The target is a DUF3786 domain-containing protein from Desulfobacterales.

Target sequence: MPIQEQVLILHYMMGGTSPVPASPGNWIAYREIPGASFYFGPFVKRAVNPLKKVFGRNVSGLVRAAEMLAGKAIEAGDAGFEFHLLPHAPMRLILWEGDEEFEPEANILFSESIADFFSPEDVAWYAGMLVYRLIALSV

Starting minibinder sequence: QTYTAEFEFDASDPKLGEIIADLFLDIAEDMKEESGNLTYTVTSDGGKSIYVKFEFESDDPDSDREIFEAMDFLQDLHLMLSEFLKEANQ

Co-folded model of the target and the binder:
């Protein structure tokens, strides 16, 4: 297991002492994570931009890759998926397909409890790993 | 003063390697628009070997904070992609 992935898992395990299960009721944007403003640019460049570049005109590719990664389809955008790679830190990916007139758009949302486990830097890394795993499954 | 970030990646799948190279080109163009002080090289050998070099020139040490932030981002991205490629190249 790569060293940074081990660090991420360690941080998750240290945060997972809460007796309350993750509450999926509220989904927040990256910038809503406490302290996230400094890392928002890196988050967009590391996760959101690759997601748009690879899948923004290939929604069917995202659907196939997300299903291979056990993502659950949600009713959002042109394609939306919820991932539970770490049970208490789920993520949602939402994609609006682009065309000749409009650029694609994408968003990644997090359970509001994610700050119990991860710093903003950890979250950007976590989102980036999800996106690059989807990219690898699509080639 | 010149600050340099220089990386190499091996990708066993050339389609994945080409995607990584293209993402670095996009990053480089965005950074160059934000800072006129960047020169860069991104090359690939058919997507199997990707070489990346970013060079930031500093005229004013008081304005180097943005260069250090860019360098930190590039180093963190390099680490993440290296770990990802170890998994993907299996």
């Amino acid at each position: 297991m790569p060293i940074q992935e081990q660090v991420l898992i360690l941080h998750y395990m240290m945060g997972g002492t809460s007796p309350v299960p993750a509450s999926p009721g509220n989904w927040i944007a990256y910038r809503e994570i406490p302290g996230a403003s400094f890392y928002f640019g890196p988050f967009v460049k590391r996760a959101v931009n690759p997601l748009k570049k690879v899948f923004g005109r290939n929604v069917s590719g995202l659907v196939r890759a997300a299903e291979m990664l056990a993502g659950k389809a949600i009713e959002a955008g042109d394609a939306g998926f919820e991932f539970h790679l770490l049970p208490h830190a789920p993520m949602r990916l939402i994609l609006w397909e682009g065309d000749e007139e409009f650029e694609p758009e994408a968003n990644i949302l997090f359970s509001e409890s994610i700050a119990d486990f991860f710093s903003p830097e950890d979250v950007a890394w976590y989102a980036g790993m999800l996106v690059y795993r989807l990219i690898a499954l699509s080639v | 003063q010149t600050y340099t970030a220089e990386f190499e990646f091996d990708a066993s799948d050339p389609k994945l390697g080409e995607i990584i190279a293209d993402l670095f080109l996009d990053i480089a163009e965005d950074m160059k628009e934000e800072s006129g002080n960047l020169t860069y090289t991104v090359t690939s050998d058919g997507g199997k070997s990707i070489y990346v070099k970013f060079e930031f020139e500093s005229d004013d040490p008081d304005s180097d904070r943005e260069i250090f932030e860019a360098m930190d981002f590039l180093q963190d991205l390099h680490l993440m992609l290296s770990e990802f490629l170890k998994e993907a190249n299996q």

Nothing was measured in a laboratory: every structure and every effect on binding described here is a model's prediction.

## Round 1: position 83

Methionine in place of the binder's Glu83 gave a worse predicted binder than the starting design, which served as the reference. In the binder's second helix, Glu83 had rested against the target's Pro2, Ile3 and Gln4 and hydrogen-bonded to the Gln4 backbone. The variant could not be placed reliably on the target. Methionine may have given up that bond without fitting well enough to compensate.

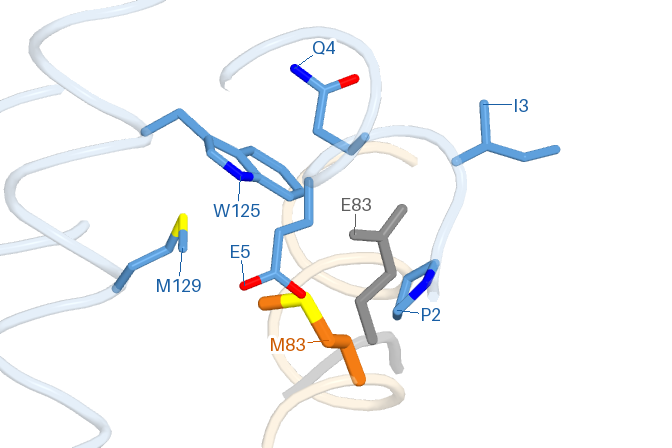
Methionine (orange) in place of Glu83 (gray), with target residues in blue, including Pro2, Ile3 and Gln4. Dashes in these pictures mark polar contacts in a single prediction; the discussion ignores those that don't recur across predictions.

## Round 2: positions 23 and 81

For glutamate in place of Leu23 and valine in place of Leu81, the predicted binding outlook was strongly negative. Leu23, in the first helix, had nestled against the target's Pro50, Lys53 and Tyr132, and Leu81 had met Tyr132 from the second. No dependable complex emerged. A charge in a largely nonpolar contact could be costly, as could a shorter side chain beside the tyrosine, but the two effects were not separated.

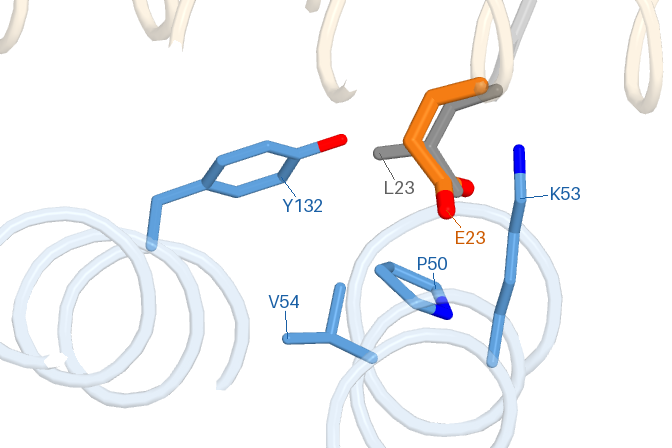
Glutamate in place of Leu23, near the target's Pro50, Lys53, Val54 and Tyr132.

## Round 3: positions 16 and 87

With phenylalanine in place of Leu16 and lysine in place of Glu87, predicted binding weakened sharply. Leu16 had touched the target's Ala136, while Glu87 had formed a salt bridge with its Arg133. The variant's position was uncertain. The ring may have been too bulky for the leucine's spot, and lysine would bring a positive charge toward the arginine.

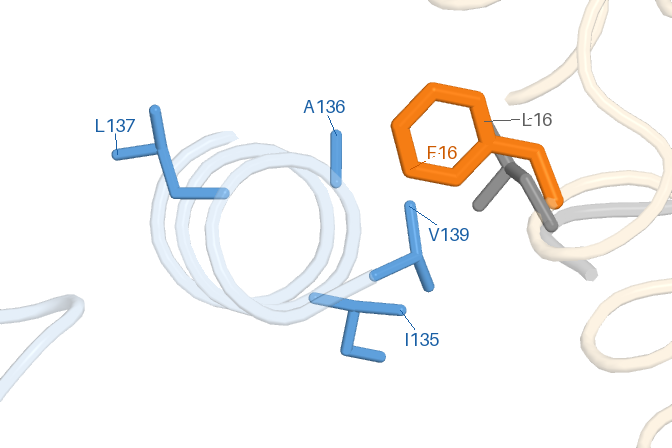
Phenylalanine in place of Leu16, overlaid on the reference pose near the target's Ile135, Ala136 and Val139.

## Round 4: position 87

Applied to this binder, arginine in place of Glu87 was predicted to be detrimental to binding. Glu87 had sat near both the target's Glu5, a like charge, and its Arg133, an opposite one. Reversing the charge might have suited Glu5, yet it left no trustworthy binding arrangement. The salt bridge to Arg133 probably mattered more than the repulsion from Glu5.

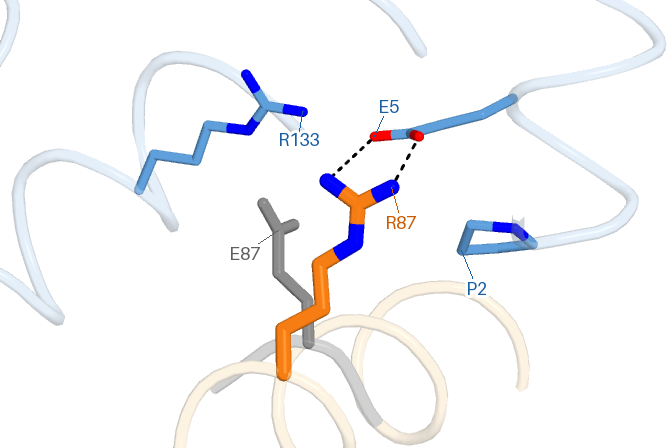
Arginine in place of Glu87, with the target's Pro2, Glu5 and Arg133.

## Round 5: position 79

The sequence containing serine in place of Leu79 was predicted to bind more loosely. Leu79 had only grazed the target's Gln4 and Trp125, and the variant's contacts could not be established, so the interface explained little. Serine favors helices less than leucine does, which may have unsettled the second helix.

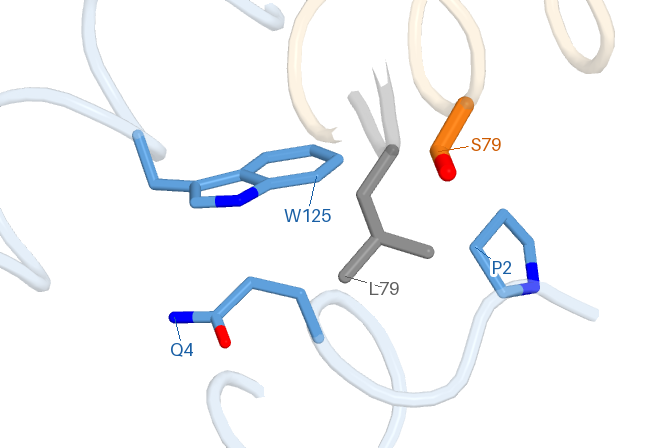
Serine in place of Leu79, near the target's Pro2, Gln4 and Trp125.

## Round 6: positions 73 and 87

Methionine in place of Phe73, together with arginine in place of Glu87, made a much worse predicted binder. Phe73 had lain against the target's Pro42 and Lys45, and Glu87 had paired with its Arg133. The model found no convincing pose. Arginine alone had cost less in round 4, suggesting that trading the rigid ring for a flexible chain added to the damage.

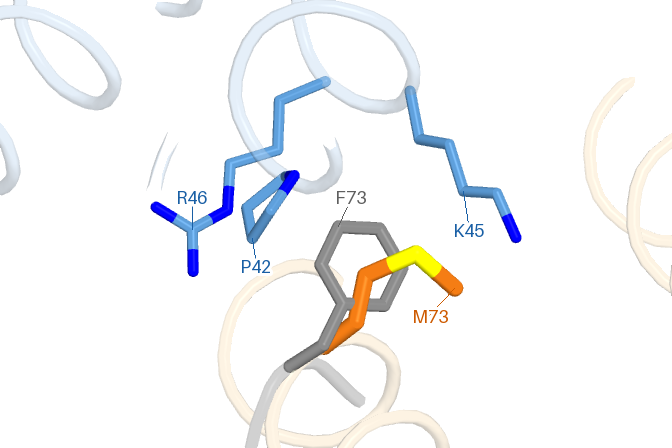
Methionine in place of Phe73, beside the target's Pro42, Lys45 and Arg46.

## Round 7: position 77

The computed binding outlook for valine in place of Leu77 was negative. Leu77 had made only glancing contact with the target's Arg46 and Tyr132, too little to account clearly for the result, and the variant had no settled placement. Valine is shorter and less suited to helices, so it may have disturbed the binder's own packing.

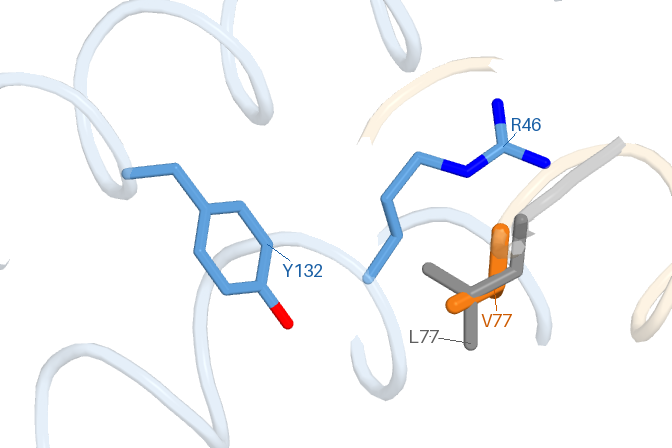
Valine in place of Leu77, superimposed on the reference pose near the target's Arg46 and Tyr132.

## Round 8: positions 73 and 79

With tyrosine in place of both Phe73 and Leu79, modelled binding weakened. Phe73 had covered the target's Pro42 and Lys45, while Leu79 had brushed its Gln4 and Trp125. The new contacts remained unresolved. Either the added hydroxyl at 73 or the added bulk at 79 could have been hard to accommodate.

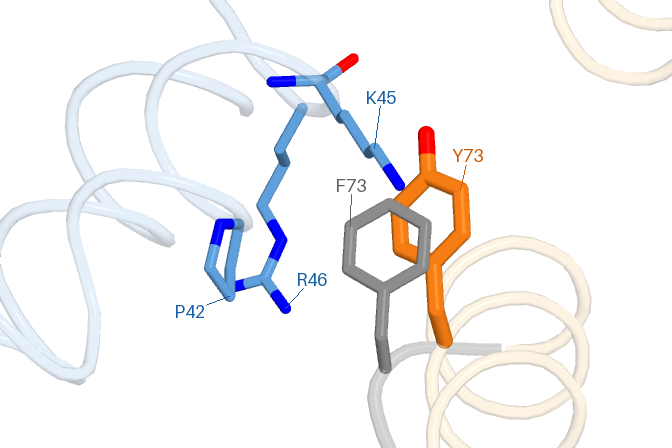
Tyrosine in place of Phe73, with the target's Pro42, Lys45 and Arg46.

## Round 9: position 23

Isoleucine in place of Leu23 was predicted to be highly beneficial for binding. It met the same target residues as leucine: Pro50, Lys53 and Tyr132. Elsewhere, the binder's Glu83 gained contact with the target's Trp125 and its Phe84 with Arg133, while its Asp22 left Lys53.

These shifts did not fully explain so large a gain. Isoleucine branches closer to the backbone than leucine, and that shape may have seated the helices better while keeping the contact nonpolar. This variant became the reference.

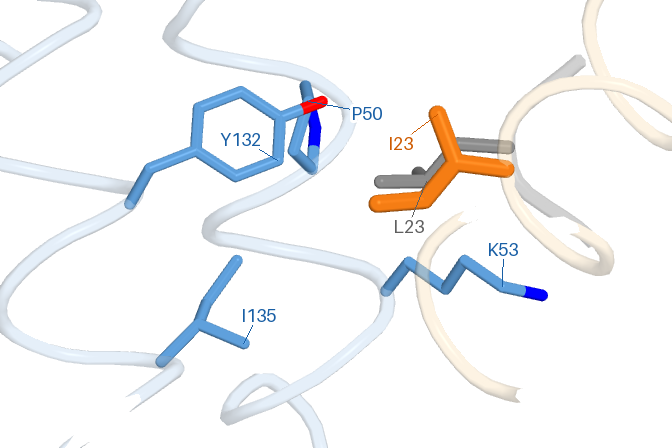
Isoleucine in place of Leu23, among the target's Pro50, Lys53, Tyr132 and Ile135.

## Round 10: positions 26 and 76

The sequence containing tryptophan in place of Asp26 and glutamine in place of Asp76 was expected to bind far more loosely than the new reference. Asp26 had lain against the target's Lys53 and formed a salt bridge with it, whereas Asp76 had only skimmed the target's Arg46 and Trp125. No reliable complex was obtained. Removing negative charges from beside positive target residues was a plausible cause, though neither change was tried alone.

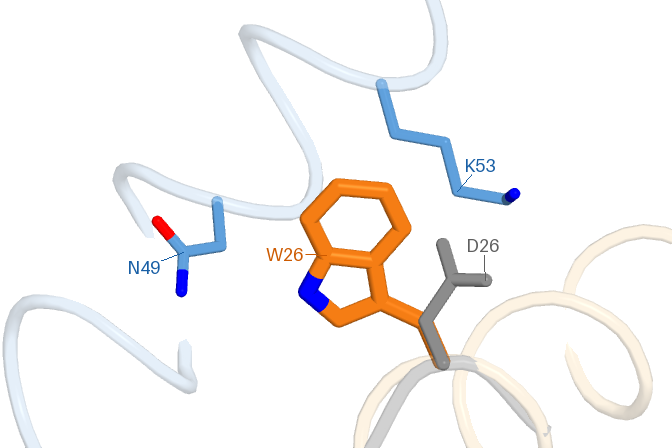
Tryptophan in place of Asp26, laid over the reference pose near the target's Asn49 and Lys53.

## Round 11: positions 73 and 80

Tryptophan in place of Phe73 and threonine in place of Met80 produced a far worse predicted binder. Phe73 had leaned on the target's Pro42 and Lys45, and Met80 had reached in among its Arg46, Trp125, Gly128, Met129 and Tyr132. The variant could not be positioned with confidence. Threonine was probably too short to fill methionine's space, and the larger ring at 73 may also have fitted poorly.

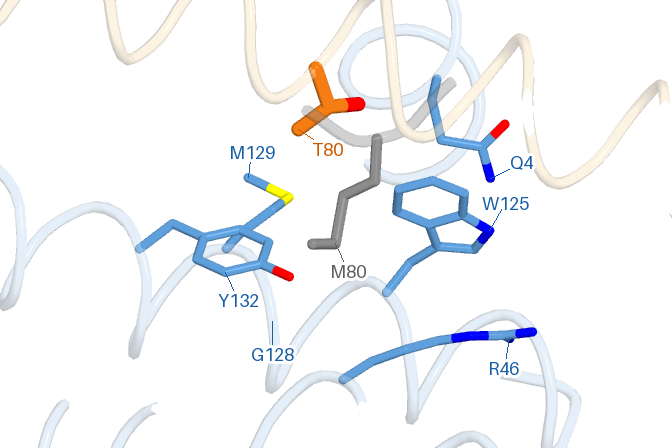
Threonine in place of Met80, near the target's Arg46, Trp125, Gly128, Met129 and Tyr132.

## Round 12: positions 69 and 84

For phenylalanine in place of Glu69 and isoleucine in place of Phe84, the predicted binding outlook was positive. Glu69 had touched only the target's Phe38, but the new ring also reached Tyr39 and Pro42, a patch suited to an aromatic partner. Ile84 kept the old ring's contacts with the target's Met129, Tyr132 and Arg133, giving up Ala136.

The binder's Asp13 and Leu16 picked up the target's Val139, and its Asp22 returned to Lys53. Its Glu83 lost contact with the target's Gln4, along with hydrogen bonds to the Gln4 and Glu5 backbone, so those bonds appeared dispensable here. Wider nonpolar contact at 69 may have helped, but the gain belonged to the pair, and both changes entered the reference.

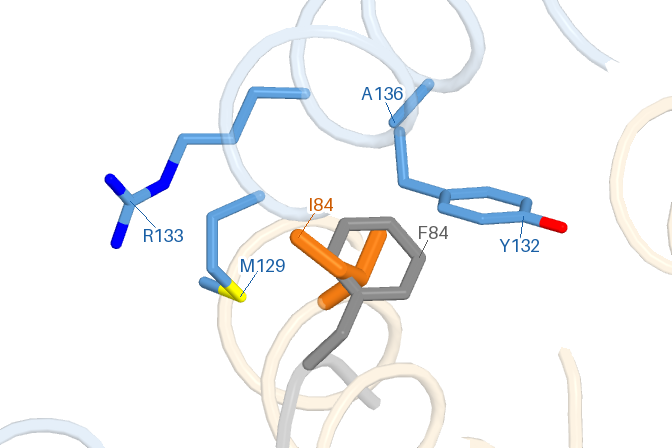
Isoleucine in place of Phe84, with the target's Met129, Tyr132, Arg133 and Ala136.

## Round 13: positions 80 and 83

With glutamine in place of Met80 and phenylalanine in place of Glu83, predicted binding improved. Glutamine, similar in length to methionine, still fitted against the target's Trp125, Gly128, Met129 and Tyr132. It also hydrogen-bonded to the target's Arg46, which methionine had merely touched, and to the Trp125 backbone. Phe83 kept the contact with the target's Pro2, added Met129 and removed a negative charge from beside Glu5.

In the first helix, Ile20 gained the target's Tyr132, and Ile27 and Met31 gained its Lys45. The binder's Asp13, Ile19 and Asp22 lost contact with Val139, Ile135 and Lys53, respectively.

Reach combined with hydrogen bonding may explain why glutamine suited a site where the shorter threonine had appeared in a poorer design. Likewise, a flat ring at 83 may have offered a fit that methionine lacked in round 1, although the surrounding binder had changed since then. Neither change was isolated, and both were carried forward.

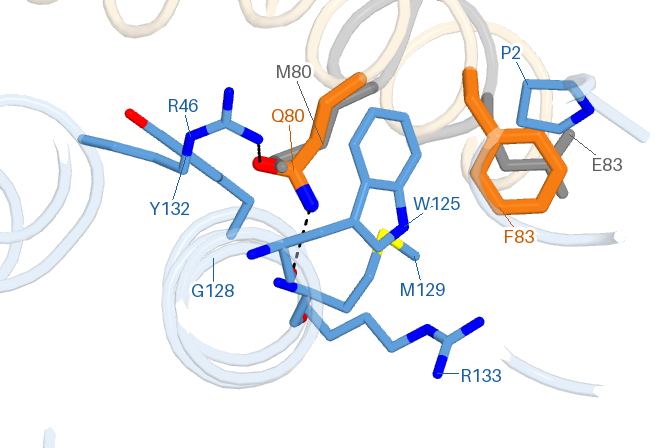
Glutamine in place of Met80 and phenylalanine in place of Glu83, near the target's Pro2, Arg46, Trp125, Met129 and Tyr132.

## Round 14: positions 23 and 73

Applied to this reference, alanine in place of Ile23 and arginine in place of Phe73 were predicted to be severely detrimental. Ile23 had filled the space by the target's Pro50, Lys53 and Tyr132, and Phe73 had covered its Pro42 and Lys45. No credible pose remained. Alanine would be likely to leave a gap, while arginine would put a positive charge near the target's Lys45 and Arg46.

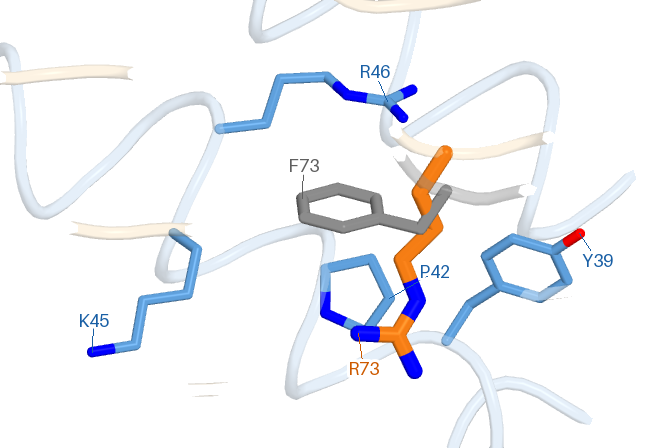
Arginine in place of Phe73, near the target's Tyr39, Pro42, Lys45 and Arg46.

## Round 15: position 16

The sequence containing isoleucine in place of Leu16 bound much more loosely in the prediction. Leucine had touched the target's Ile135, Ala136 and Val139, but isoleucine no longer reached Ile135. Farther away, the binder's Asp76 lost its salt bridge with the target's Arg46 and came near the like-charged Glu121. The binder's Leu79 also parted from Pro2, and its Gln80 from Met129.

A small difference in shape seemed to have shifted the wider interface. The exchange that had helped at position 23 did not transfer to position 16.

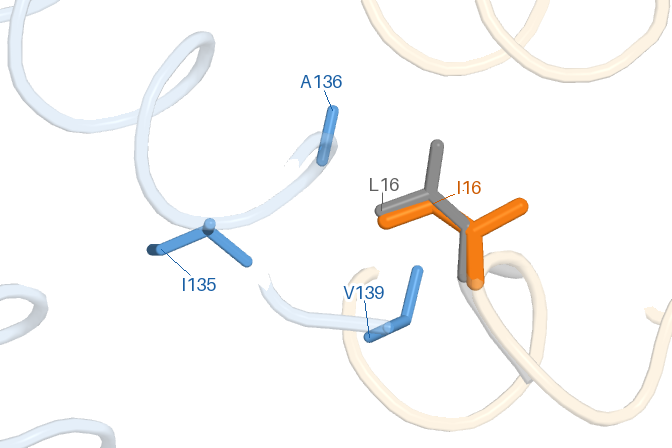
Isoleucine in place of Leu16, beside the target's Ile135, Ala136 and Val139.

## Round 16: positions 15 and 34

Phenylalanine in place of both Lys15 and Glu34 yielded a much worse predicted binder. Lys15 had scarcely reached the target's Val139, while Glu34 had formed a salt bridge with its Lys45. The variant's placement was unreliable. Losing that bridge may have mattered, as may putting nonpolar rings at probably exposed positions.

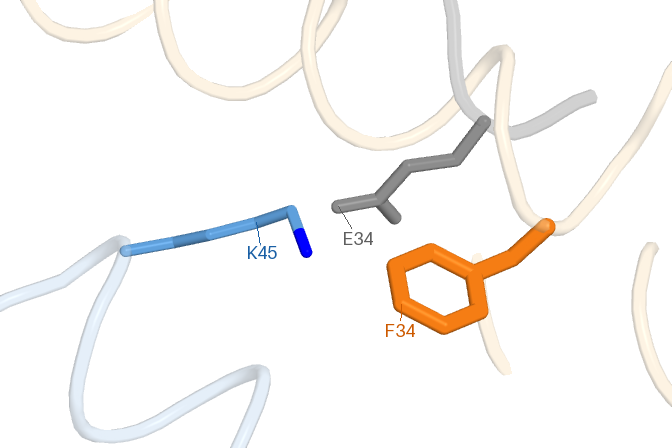
Phenylalanine in place of Glu34, overlaid on the reference pose near the target's Lys45.

## What the predictions favor

The best design was the round 13 reference, carrying Ile23, Phe69, Gln80, Phe83 and Ile84. It was predicted to bind far better than the start, with a confidently modelled interface.

Final sequence: QTYTAEFEFDASDPKLGEIIADIFLDIAEDMKEESGNLTYTVTSDGGKSIYVKFEFESDDPDSDREIFFAMDFLQDLHLQLSFILKEANQ

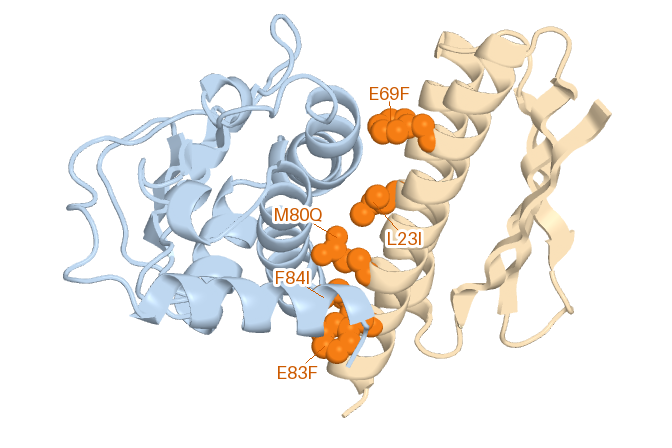
The final complex, with the target in pale blue, the binder in pale orange and the side chains that differ from the start as orange spheres.

The predictions favored two binder helices presenting well-fitted nonpolar side chains. On the first, Ile23 met the target's Pro50, Lys53 and Tyr132, and Leu16 met its Ile135, Ala136 and Val139. These were the clearest shape preferences, since each was tested by a single change. On the second, Phe69 and Phe73 covered the target from Phe38 to Lys45, Phe83 met Pro2 and Met129, and Leu81 and Ile84 joined the packing around Tyr132.

Polar groups were favored where they had partners. Binder position 80 suited a long side chain, with glutamine bonding to the target's Arg46 and Trp125 backbone. The binder's acidic Asp26, Glu34, Asp76 and Glu87 paired with the target's Lys53, Lys45, Arg46 and Arg133, respectively.

The predictions argued against a positive charge at binder position 87 and against shortening Leu77 or Leu79, however light their initial contacts. On the less certain evidence of paired changes, they also discouraged removing the other acidic partners, replacing Phe73, putting a charged or tiny residue at 23, or shortening the side chain at 80.